Client: What are the target and the starting binder?

Consultant: The target is a HicB family antitoxin from a type II toxin-antitoxin system of an unclassified Frankia, possibly just one domain. Its sequence is: MTTTTRAVYRVNITRERDAWLADVPDVPGAHTFARSLSTLQRSVREVIALMTDRADDALDVFDLDVRYEIGDSSTAVTAARQARAEAERAEHASASAIRRAVARLPTSLSVRDIAELLGISHQRVSQVRAEINKSGRAIDDGPIPASG

The binder is a 93-residue minibinder that starts as: GLEVGENSVRVEARSLEEVFEAQRAAYRVMRRTKAPYIEARAVVEYPDGRRERRRIVVPRREKGEPFDHLFKLFRNPDYRVVLLEIRFLESPQ

Structure prediction before any mutation:
């Protein structure tokens, strides 16, 4: 099964006094305004769908590449989003490493000793062991087949 | 309110949001017609309360291109649009 490629539209968003303006440079005639960003994003999707001859309810079959032009604050917003994404990746990597370690440690070691070795609670070690036993087959991070 | 005909859209606008509602409705009418011209008639109101009529007729060329021209009418800071009628015409008259 291969992934399908979704259309991506650039959306430039600027602040105009008490409202947000959206411009879609690759779609002629696609302009809109709203007082909130959530309303604006919905309105942008509606206009793009209309101007690209999609069905009225086909608002989630494409992606938006949104750029905010809000002066000096744009750099700080980008940095904060990047830092959050890196933290989420690190959390996932830590969980995977813990799962692998528990799976490979000798079964003669107590839950308490494993917890001390890994620097986590014995409750978390017990949970990880239960998850490993429930899957019955796989230790890696790959997809786990559903079983009854 | 917003009135949508077979080849026209009309709105008595109290806000910019209602003007954009009419624009979106006009996109839908444009998808249904092959008329070669688009007419916008507007009543605009200046800060001192004076009203004027405006009329723009543009040829239908690219799908969205006519609305780029009409957008300038909607976004002019010198006045607000209080009545807008968009019609799809067989001739520029």
């Amino acid at each position: 099964m291969t992934t399908t490629t979704r259309a991506v539209y650039r959306v430039n968003i600027t602040r105009e006094r008490d409202a947000w303006l959206a411009d879609v440079p690759d779609v002629p005639g696609a302009h809109t305004f709203a007082r909130s960003l959530s309303t604006l994003q919905r309105s942008v999707r509606e206009v793009i769908a209309l101007m690209t001859d999609r069905a009225d309810d086909a608002l989630d079959v494409f992606d938006l590449d949104v750029r905010y032009e809000i002066g000096d604050s744009s750099t700080a917003v980008t940095a904060a989003r990047q830092a959050r994404a890196e933290a989420e990746r690190a959390e996932h990597a830590s969980a995977s490493a813990i799962r692998r370690a528990v799976a490979r440690l000798p079964t003669s070691l107590s839950v308490r000793d494993i917890a001390e070795l890994l620097g986590i609670s014995h409750q978390r070690v017990s949970q990880v062991r239960a998850e490993i036993n429930k899957s019955g087959r796989a230790i890696d991070d790959g997809p786990i087949p559903a079983s009854g | 309110g917003l009135e949508v005909g077979e080849n026209s859209v009309r709105v008595e606008a109290r806000s910019l949001e209602e003007v954009f509602e009419a624009q979106r409705a006009a996109y839908r009418v444009m998808r249904r017609t092959k008329a070669p011209y688009i007419e916008a008639r507007a009543v605009v109101e200046y800060p001192d309360g004076r009203r004027e009529r405006r009329r723009i007729v543009v040829p239908r060329r690219e799908k969205g291109e006519p609305f780029d021209h009409l957008f300038k009418l909607f976004r002019n800071p010198d006045y607000r649009v209080v009545l807008l009628e968009i019609r799809f015409l067989e001739s520029p008259q």

Client: Where is the site?

Consultant: It spans the target's strand residues Glu16, Leu21, His31, Thr32 and Phe33, helical residues Glu46, Val47, Ala49, Leu50 and Met51, and loop residues Pro28, Gly29, Arg35 and Asp53 through Asp56. All structures and binding effects here are computed, not measured. The starting design has no reliable placement on the target, and each trial mutates the best design so far, the incumbent.

Client: If you tried D68L with F71Y in the binder's second helix, what would you anticipate for binding?

Consultant: Essentially no predicted change. Replacing an acid with leucine and adding a hydroxyl to the ring still leaves the binder without a dependable pose, so there are no contacts to compare. The starting design stays.

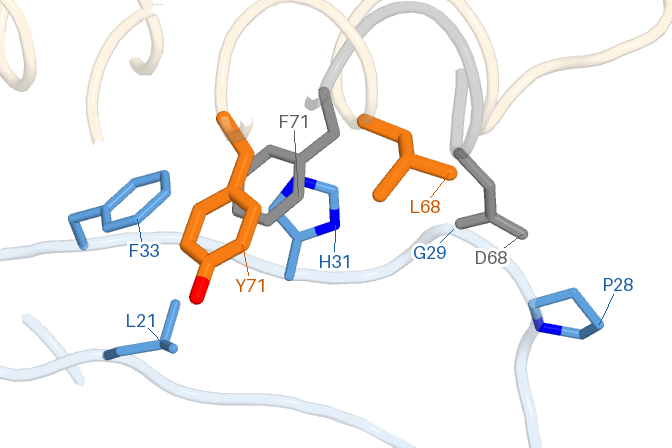
F71Y and D68L near target Leu21, Pro28, Gly29, His31 and Phe33, with old side chains gray, new ones orange and target residues blue. Here and below, any dashes link polar atoms that lie close in one sampled model; the discussion ignores those that don't recur across predictions.

Client: Characterise the outcome of V19Y in the first helix with K63M in the second.

Consultant: Improved predicted binding, making this the incumbent. A definite pose emerges, with binder Tyr19 packing against and hydrogen-bonding to target His31, and binder Met63 resting on target Met51. Tyrosine offers reach and a hydroxyl that valine lacks, though this trial cannot divide the credit.

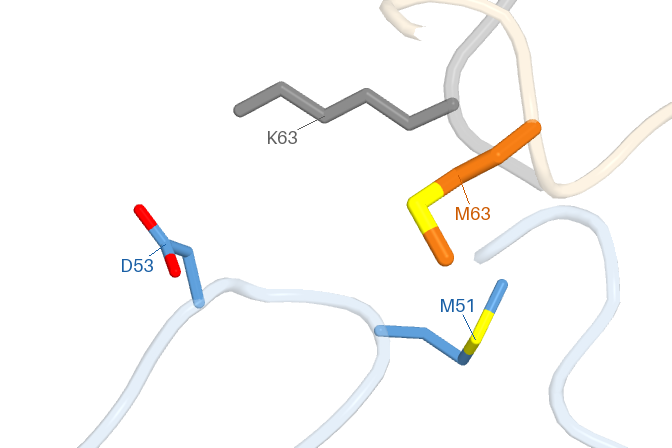
K63M beside target Met51 and Asp53.

Client: Now the reversal, M63K. Stronger or weaker?

Consultant: Stronger, by prediction, and it is kept. Binder Lys63 still lies against target Met51, but adds a salt bridge to Asp53 and a hydrogen bond to the Leu50 backbone. Binder Phe67 also settles onto Met51. Lysine seems to suit a spot where a greasy patch borders an acid. V19Y is now the only difference from the start, so it is enough to establish the pose.

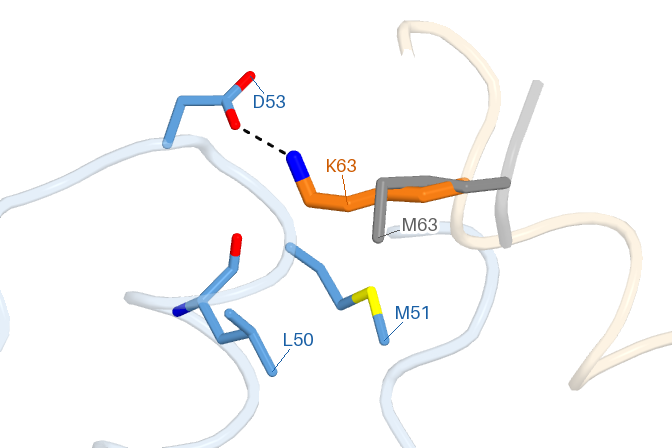
M63K beside target Leu50, Met51 and Asp53.

Client: Does Y27G, in the first helix, leave binding better or worse than the incumbent's?

Consultant: Better in the predictions, so it carries forward. Binder Tyr27 packs against target Val47, Leu50 and Met51 and hydrogen-bonds to the Gly29 backbone, whereas glycine only grazes Leu50. However, binder Gln23 trades a hydrogen bond to target His31 for one to the Gly29 backbone, and binder Arg31 trades its Asp56 salt bridge for a bond to the Arg54 backbone. Removing the ring may let the helix seat more comfortably.

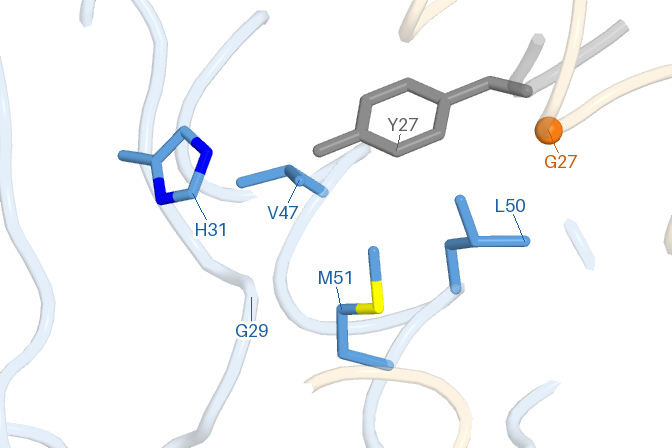
Y27G with target Gly29, His31, Val47, Leu50 and Met51.

Client: How does Q23K affect the thermodynamic favourability of binding?

Consultant: It is predicted to drop sharply. Binder Gln23, in the first helix, hydrogen-bonds to the backbone of target Gly29 and His31, and with lysine the binder has no trustworthy pose. The longer, charged side chain apparently fits poorly in this version of the binder. The incumbent stands.

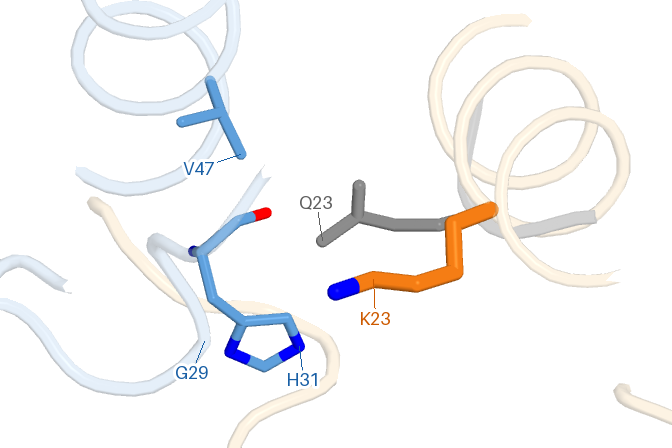
Q23K laid onto the earlier design's pose, near target Gly29, His31 and Val47.

Client: What would you anticipate from S15G with F71L?

Consultant: Essentially no change in predicted binding, so neither is kept. Binder position 15 sits in a loop, with no lasting target contact either way. Binder Phe71 packs against target Leu21 and His31, while the smaller leucine reaches only His31. Binder Met30 also loses touch with target Leu50, at little apparent cost.

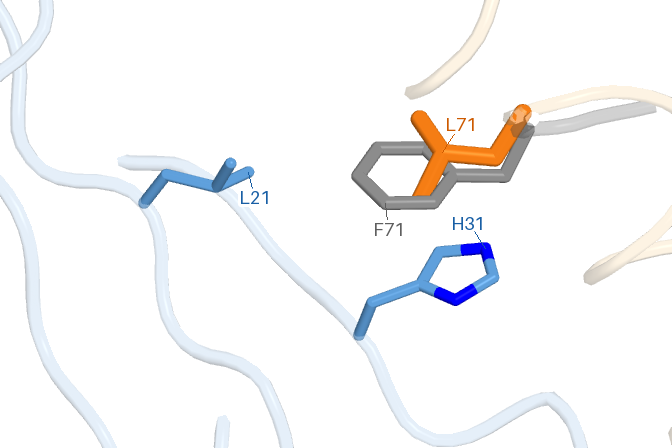
F71L beside target Leu21 and His31.

Client: Characterise binding when Q23K is paired with F71L.

Consultant: Severely impaired, according to the predictions, and the pair is dropped. No reliable pose remains, so neither binder Gln23's backbone bonds nor Phe71's packing has a clear replacement. Q23K does this alone, making it the likely cause, and leucine offers no rescue.

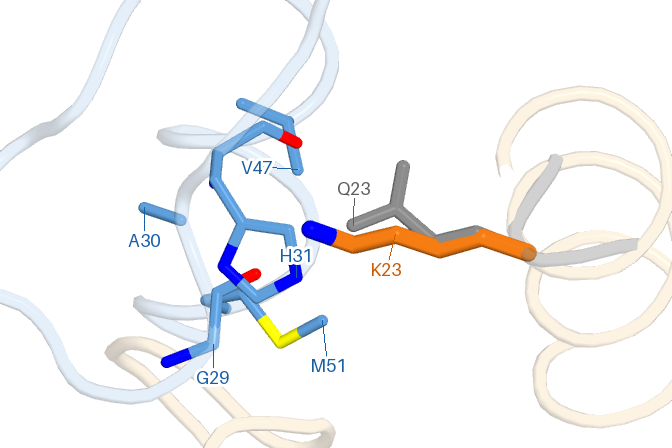
Q23K laid onto the earlier design's pose, near target Gly29, Ala30, His31, Val47 and Met51.

Client: Pick the word for F71L with Y79F: stronger or weaker?

Consultant: Neither; predicted binding is about equal, and the incumbent stays. Binder Leu71 again holds target His31 and gives up Leu21. Binder position 79 is a loop residue with no persistent target contact, which may be why its hydroxyl seems dispensable.

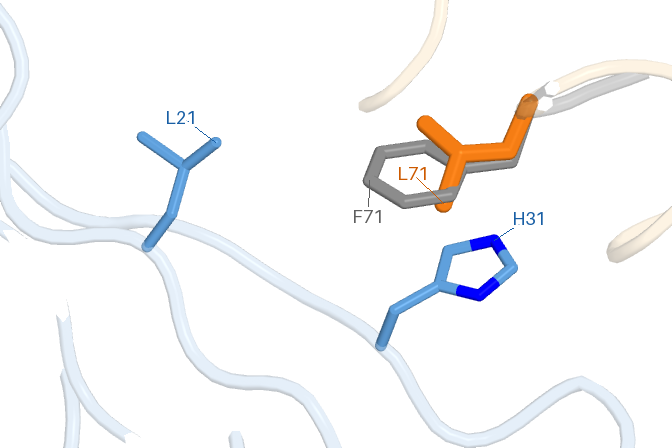
F71L with target Leu21 and His31.

Client: Tell me whether Y19S with Q23G binds better or worse.

Consultant: Far worse in the predictions, so both are discarded. Binder Tyr19 engages target His31, and binder Gln23 bonds to the Gly29 and His31 backbone. With both shortened, the pose becomes uncertain. Serine keeps a hydroxyl but probably cannot reach, and glycine has no side chain to offer, though their effects cannot be separated.

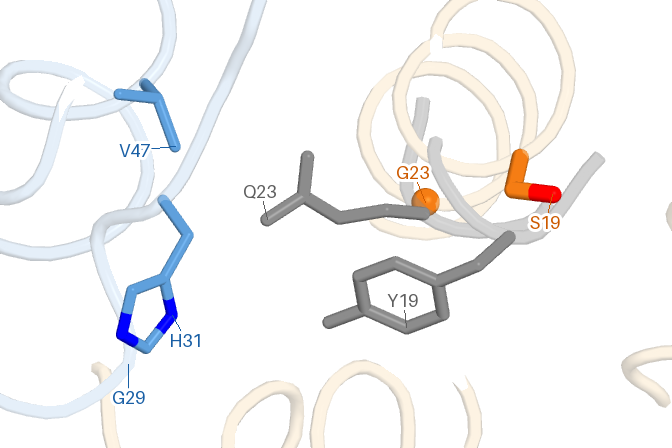
Q23G and Y19S near target Gly29, His31 and Val47.

Client: And how favourable is binding after F20Q?

Consultant: Much less so, by computation, and the incumbent holds. Binder Phe20, on the first helix, lies across target Leu21, His31, Thr32 and Phe33. Glutamine retains packing only on Phe33, while hydrogen-bonding to Thr32, Ser43 and the Phe33 backbone. Elsewhere, binder Arg24 gains a salt bridge to target Glu46, but binder Gln23 and Lys63 lose their backbone bonds to target Gly29 and Leu50. New polar contacts apparently cannot replace a broad ring covering these strands.

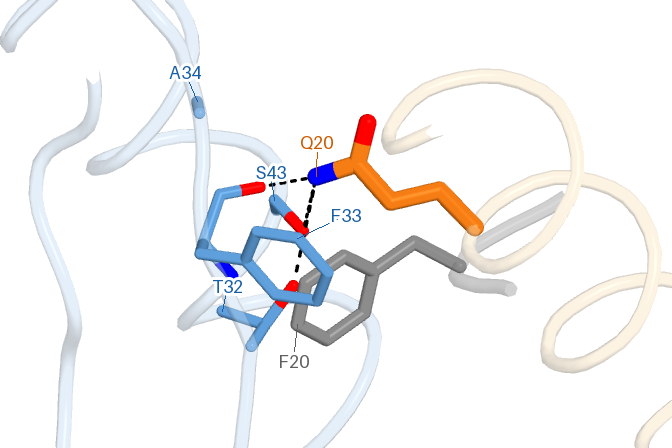
F20Q, with the old binder laid onto the new pose, near target Thr32, Phe33, Ala34 and Ser43.

Client: What would you expect from F71L alone?

Consultant: Essentially unchanged predicted binding, so Phe71 stays. Binder Leu71 keeps target His31 but misses Leu21, and binder Met30 slips off target Leu50. With the mutation isolated, it appears that a smaller hydrophobic side chain serves about as well here.

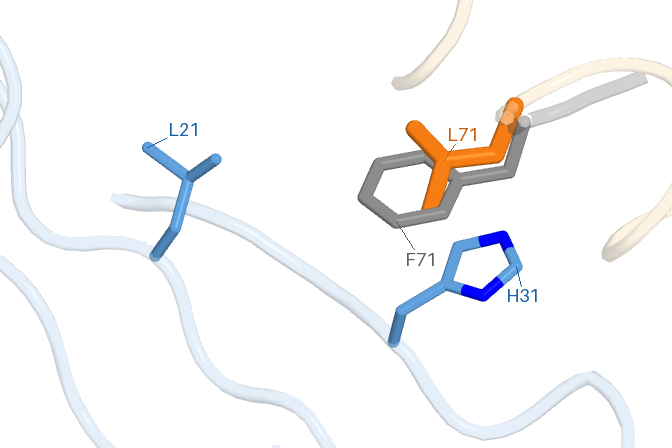
F71L near target Leu21 and His31.

Client: Characterise the outcome of Y19F with D68Q.

Consultant: Predicted binding is heavily impaired, and neither is adopted. Binder Phe19 has no stable target contact, so both tyrosine's hydrogen bond and its packing on His31 vanish. Binder Gln68 keeps aspartate's bond to the target Gly29 backbone but leaves Pro28, while binder Gln23 loses its own Gly29 bond. The hydroxyl may hold the ring in place, but D68Q could share the blame.

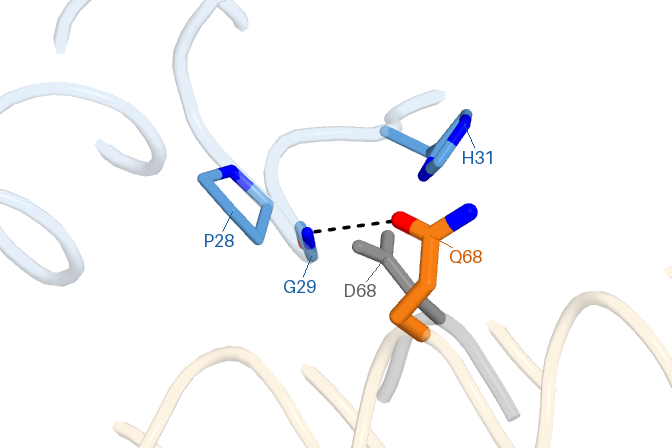
D68Q with target Pro28, Gly29 and His31.

Client: Is the R28G variant stronger or weaker?

Consultant: Neither; it is computed to bind about equally and is not kept. Binder position 28 lies in the first helix but makes no sustained target contact as arginine or glycine, so there seems little to lose.

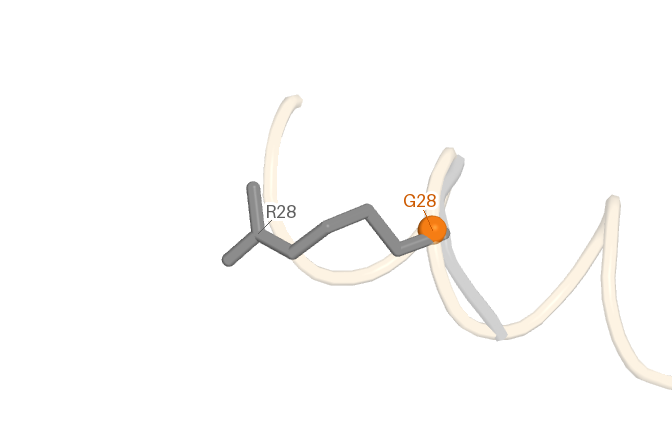
R28G, with no target residue close enough to be drawn.

Client: Does F20T with D68F do better or worse than the incumbent?

Consultant: Far worse, by prediction, with no credible pose, so the incumbent remains. Threonine is probably too small to cover the target strands as binder Phe20 does. Phenylalanine at binder position 68 cannot reproduce aspartate's side-chain hydrogen bonding and may crowd target Pro28 and Gly29. Either mutation could be responsible.

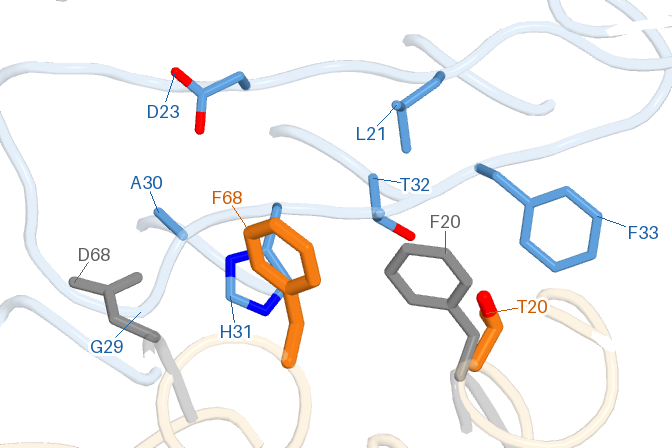
D68F and F20T laid onto the earlier design's pose, near target Leu21, His31, Thr32, Phe33 and neighbours.

Client: How do G64V and F67S, both in the second helix, affect the favourability of binding?

Consultant: The predicted favourability falls steeply, no clear pose survives, and both are dropped. Binder Gly64 just brushes target Pro28, Gly29 and Met51, where valine may not fit. Serine removes the ring that binder Phe67 sets against target Met51. Crowding and lost packing are both plausible.

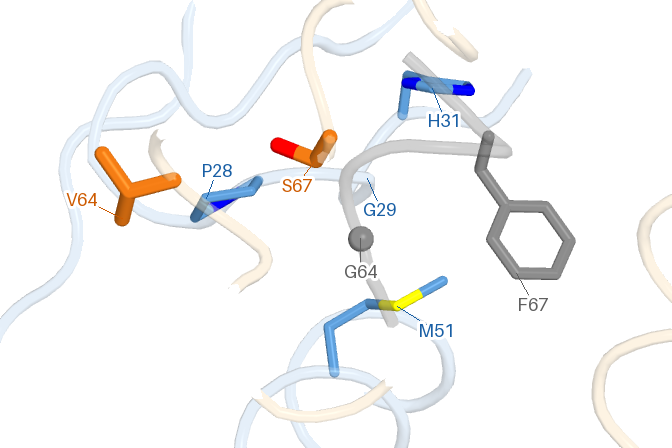
F67S and G64V laid onto the earlier design's pose, near target Pro28, Gly29, His31 and Met51.

Client: What would you anticipate from F67Y?

Consultant: A decline in predicted binding, so Phe67 stays. Binder Tyr67 keeps target Met51 and also touches Gly29. But binder Gln23 swaps its Gly29 backbone bond for a bond to His31, and binder Lys63 loses the Leu50 backbone. The added hydroxyl may disturb its neighbours in a snug space.

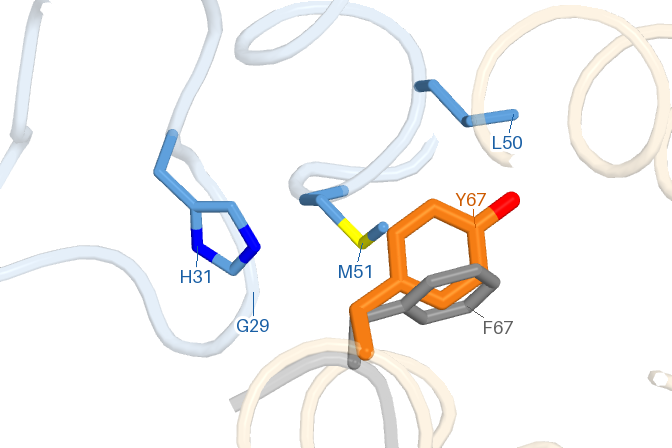
F67Y with target Gly29, His31, Leu50 and Met51.

Client: Characterise binding for Q23K with P66L.

Consultant: Improved in the predictions, and this becomes the incumbent. Binder Lys23 keeps glutamine's bonds to the target Gly29 and His31 backbone, and adds packing and further hydrogen bonding with His31. Binder position 66 has no regular target contact before or after, yet the helix around it engages more closely. Binder Gly64 forms a backbone-to-backbone bond with target Gly29, while binder Phe67's backbone and Asp68 bond to His31. Binder Lys63 does lose the Leu50 backbone.

Since Q23K alone fares so badly, replacing proline may let the second helix adjust and accommodate lysine. P66L is never tried alone, so the gain belongs to the pair.

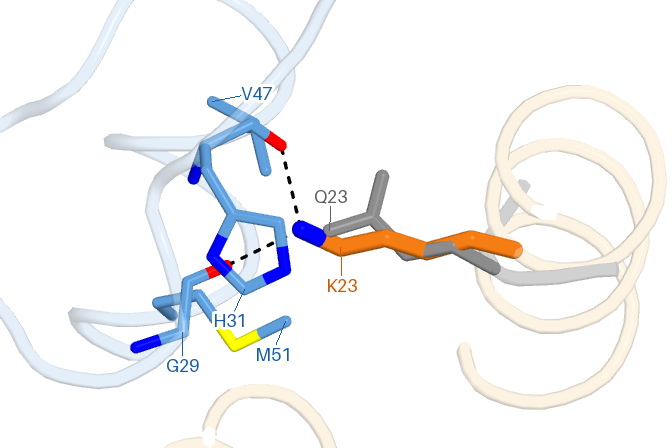
Q23K with target Gly29, His31, Val47 and Met51.

Client: Stronger or weaker with Y19D?

Consultant: Much weaker, by prediction, so Tyr19 stays. Binder Asp19 has no lasting hold on target His31. Binder Phe20 leaves target Leu21, His31 and Phe33 for Ser43, and a new salt bridge from binder Arg24 to target Glu46 does not compensate. Tyrosine seems to keep the whole helix in register, which a short acid cannot do.

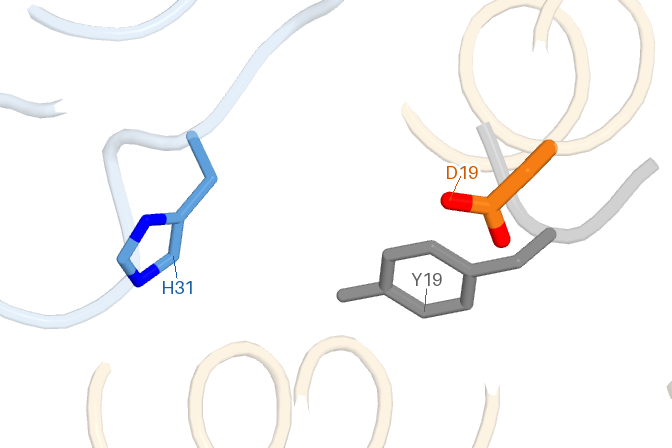
Y19D beside target His31.

Client: Which design is best overall?

Consultant: The one carrying V19Y, Q23K, Y27G and P66L. It has a confidently modelled interface and is predicted to bind far better than the start: GLEVGENSVRVEARSLEEYFEAKRAAGRVMRRTKAPYIEARAVVEYPDGRRERRRIVVPRREKGELFDHLFKLFRNPDYRVVLLEIRFLESPQ

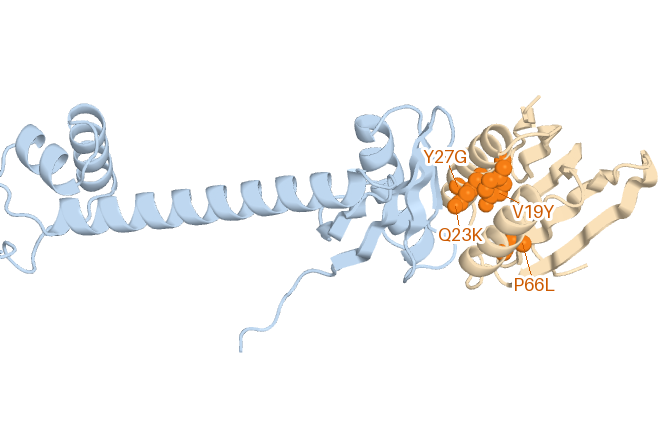
The whole final complex, with the target pale blue, the binder pale orange and side chains that differ from the start as orange spheres.

Client: So what does this target want from a binder?

Consultant: The predictions favour surrounding target His31 and the nearby Gly29 backbone. On the binder's first helix, that means tyrosine at 19 for packing and hydrogen bonding, phenylalanine at 20 across the strands, and a hydrogen-bond donor at 23: glutamine, or lysine when accompanied by Leu66. Glycine is preferred to tyrosine at 27.

On the binder's second helix, they favour Lys63 between target Met51 and Asp53, and Phe67 against Met51. Position 71 accepts phenylalanine or leucine. Gly64 and Asp68 look worth keeping beside Gly29, although they are only changed in pairs. Around the rim, binder Glu17 and Arg75 form salt bridges with target Arg35 and Glu16, and binder Met30 and Arg31 cover Leu50, but these positions are untested.

The predictions argue against small or polar replacements for the binder's rings at 19 and 20, a hydroxyl on the ring at 67, and Lys23 while Pro66 remains.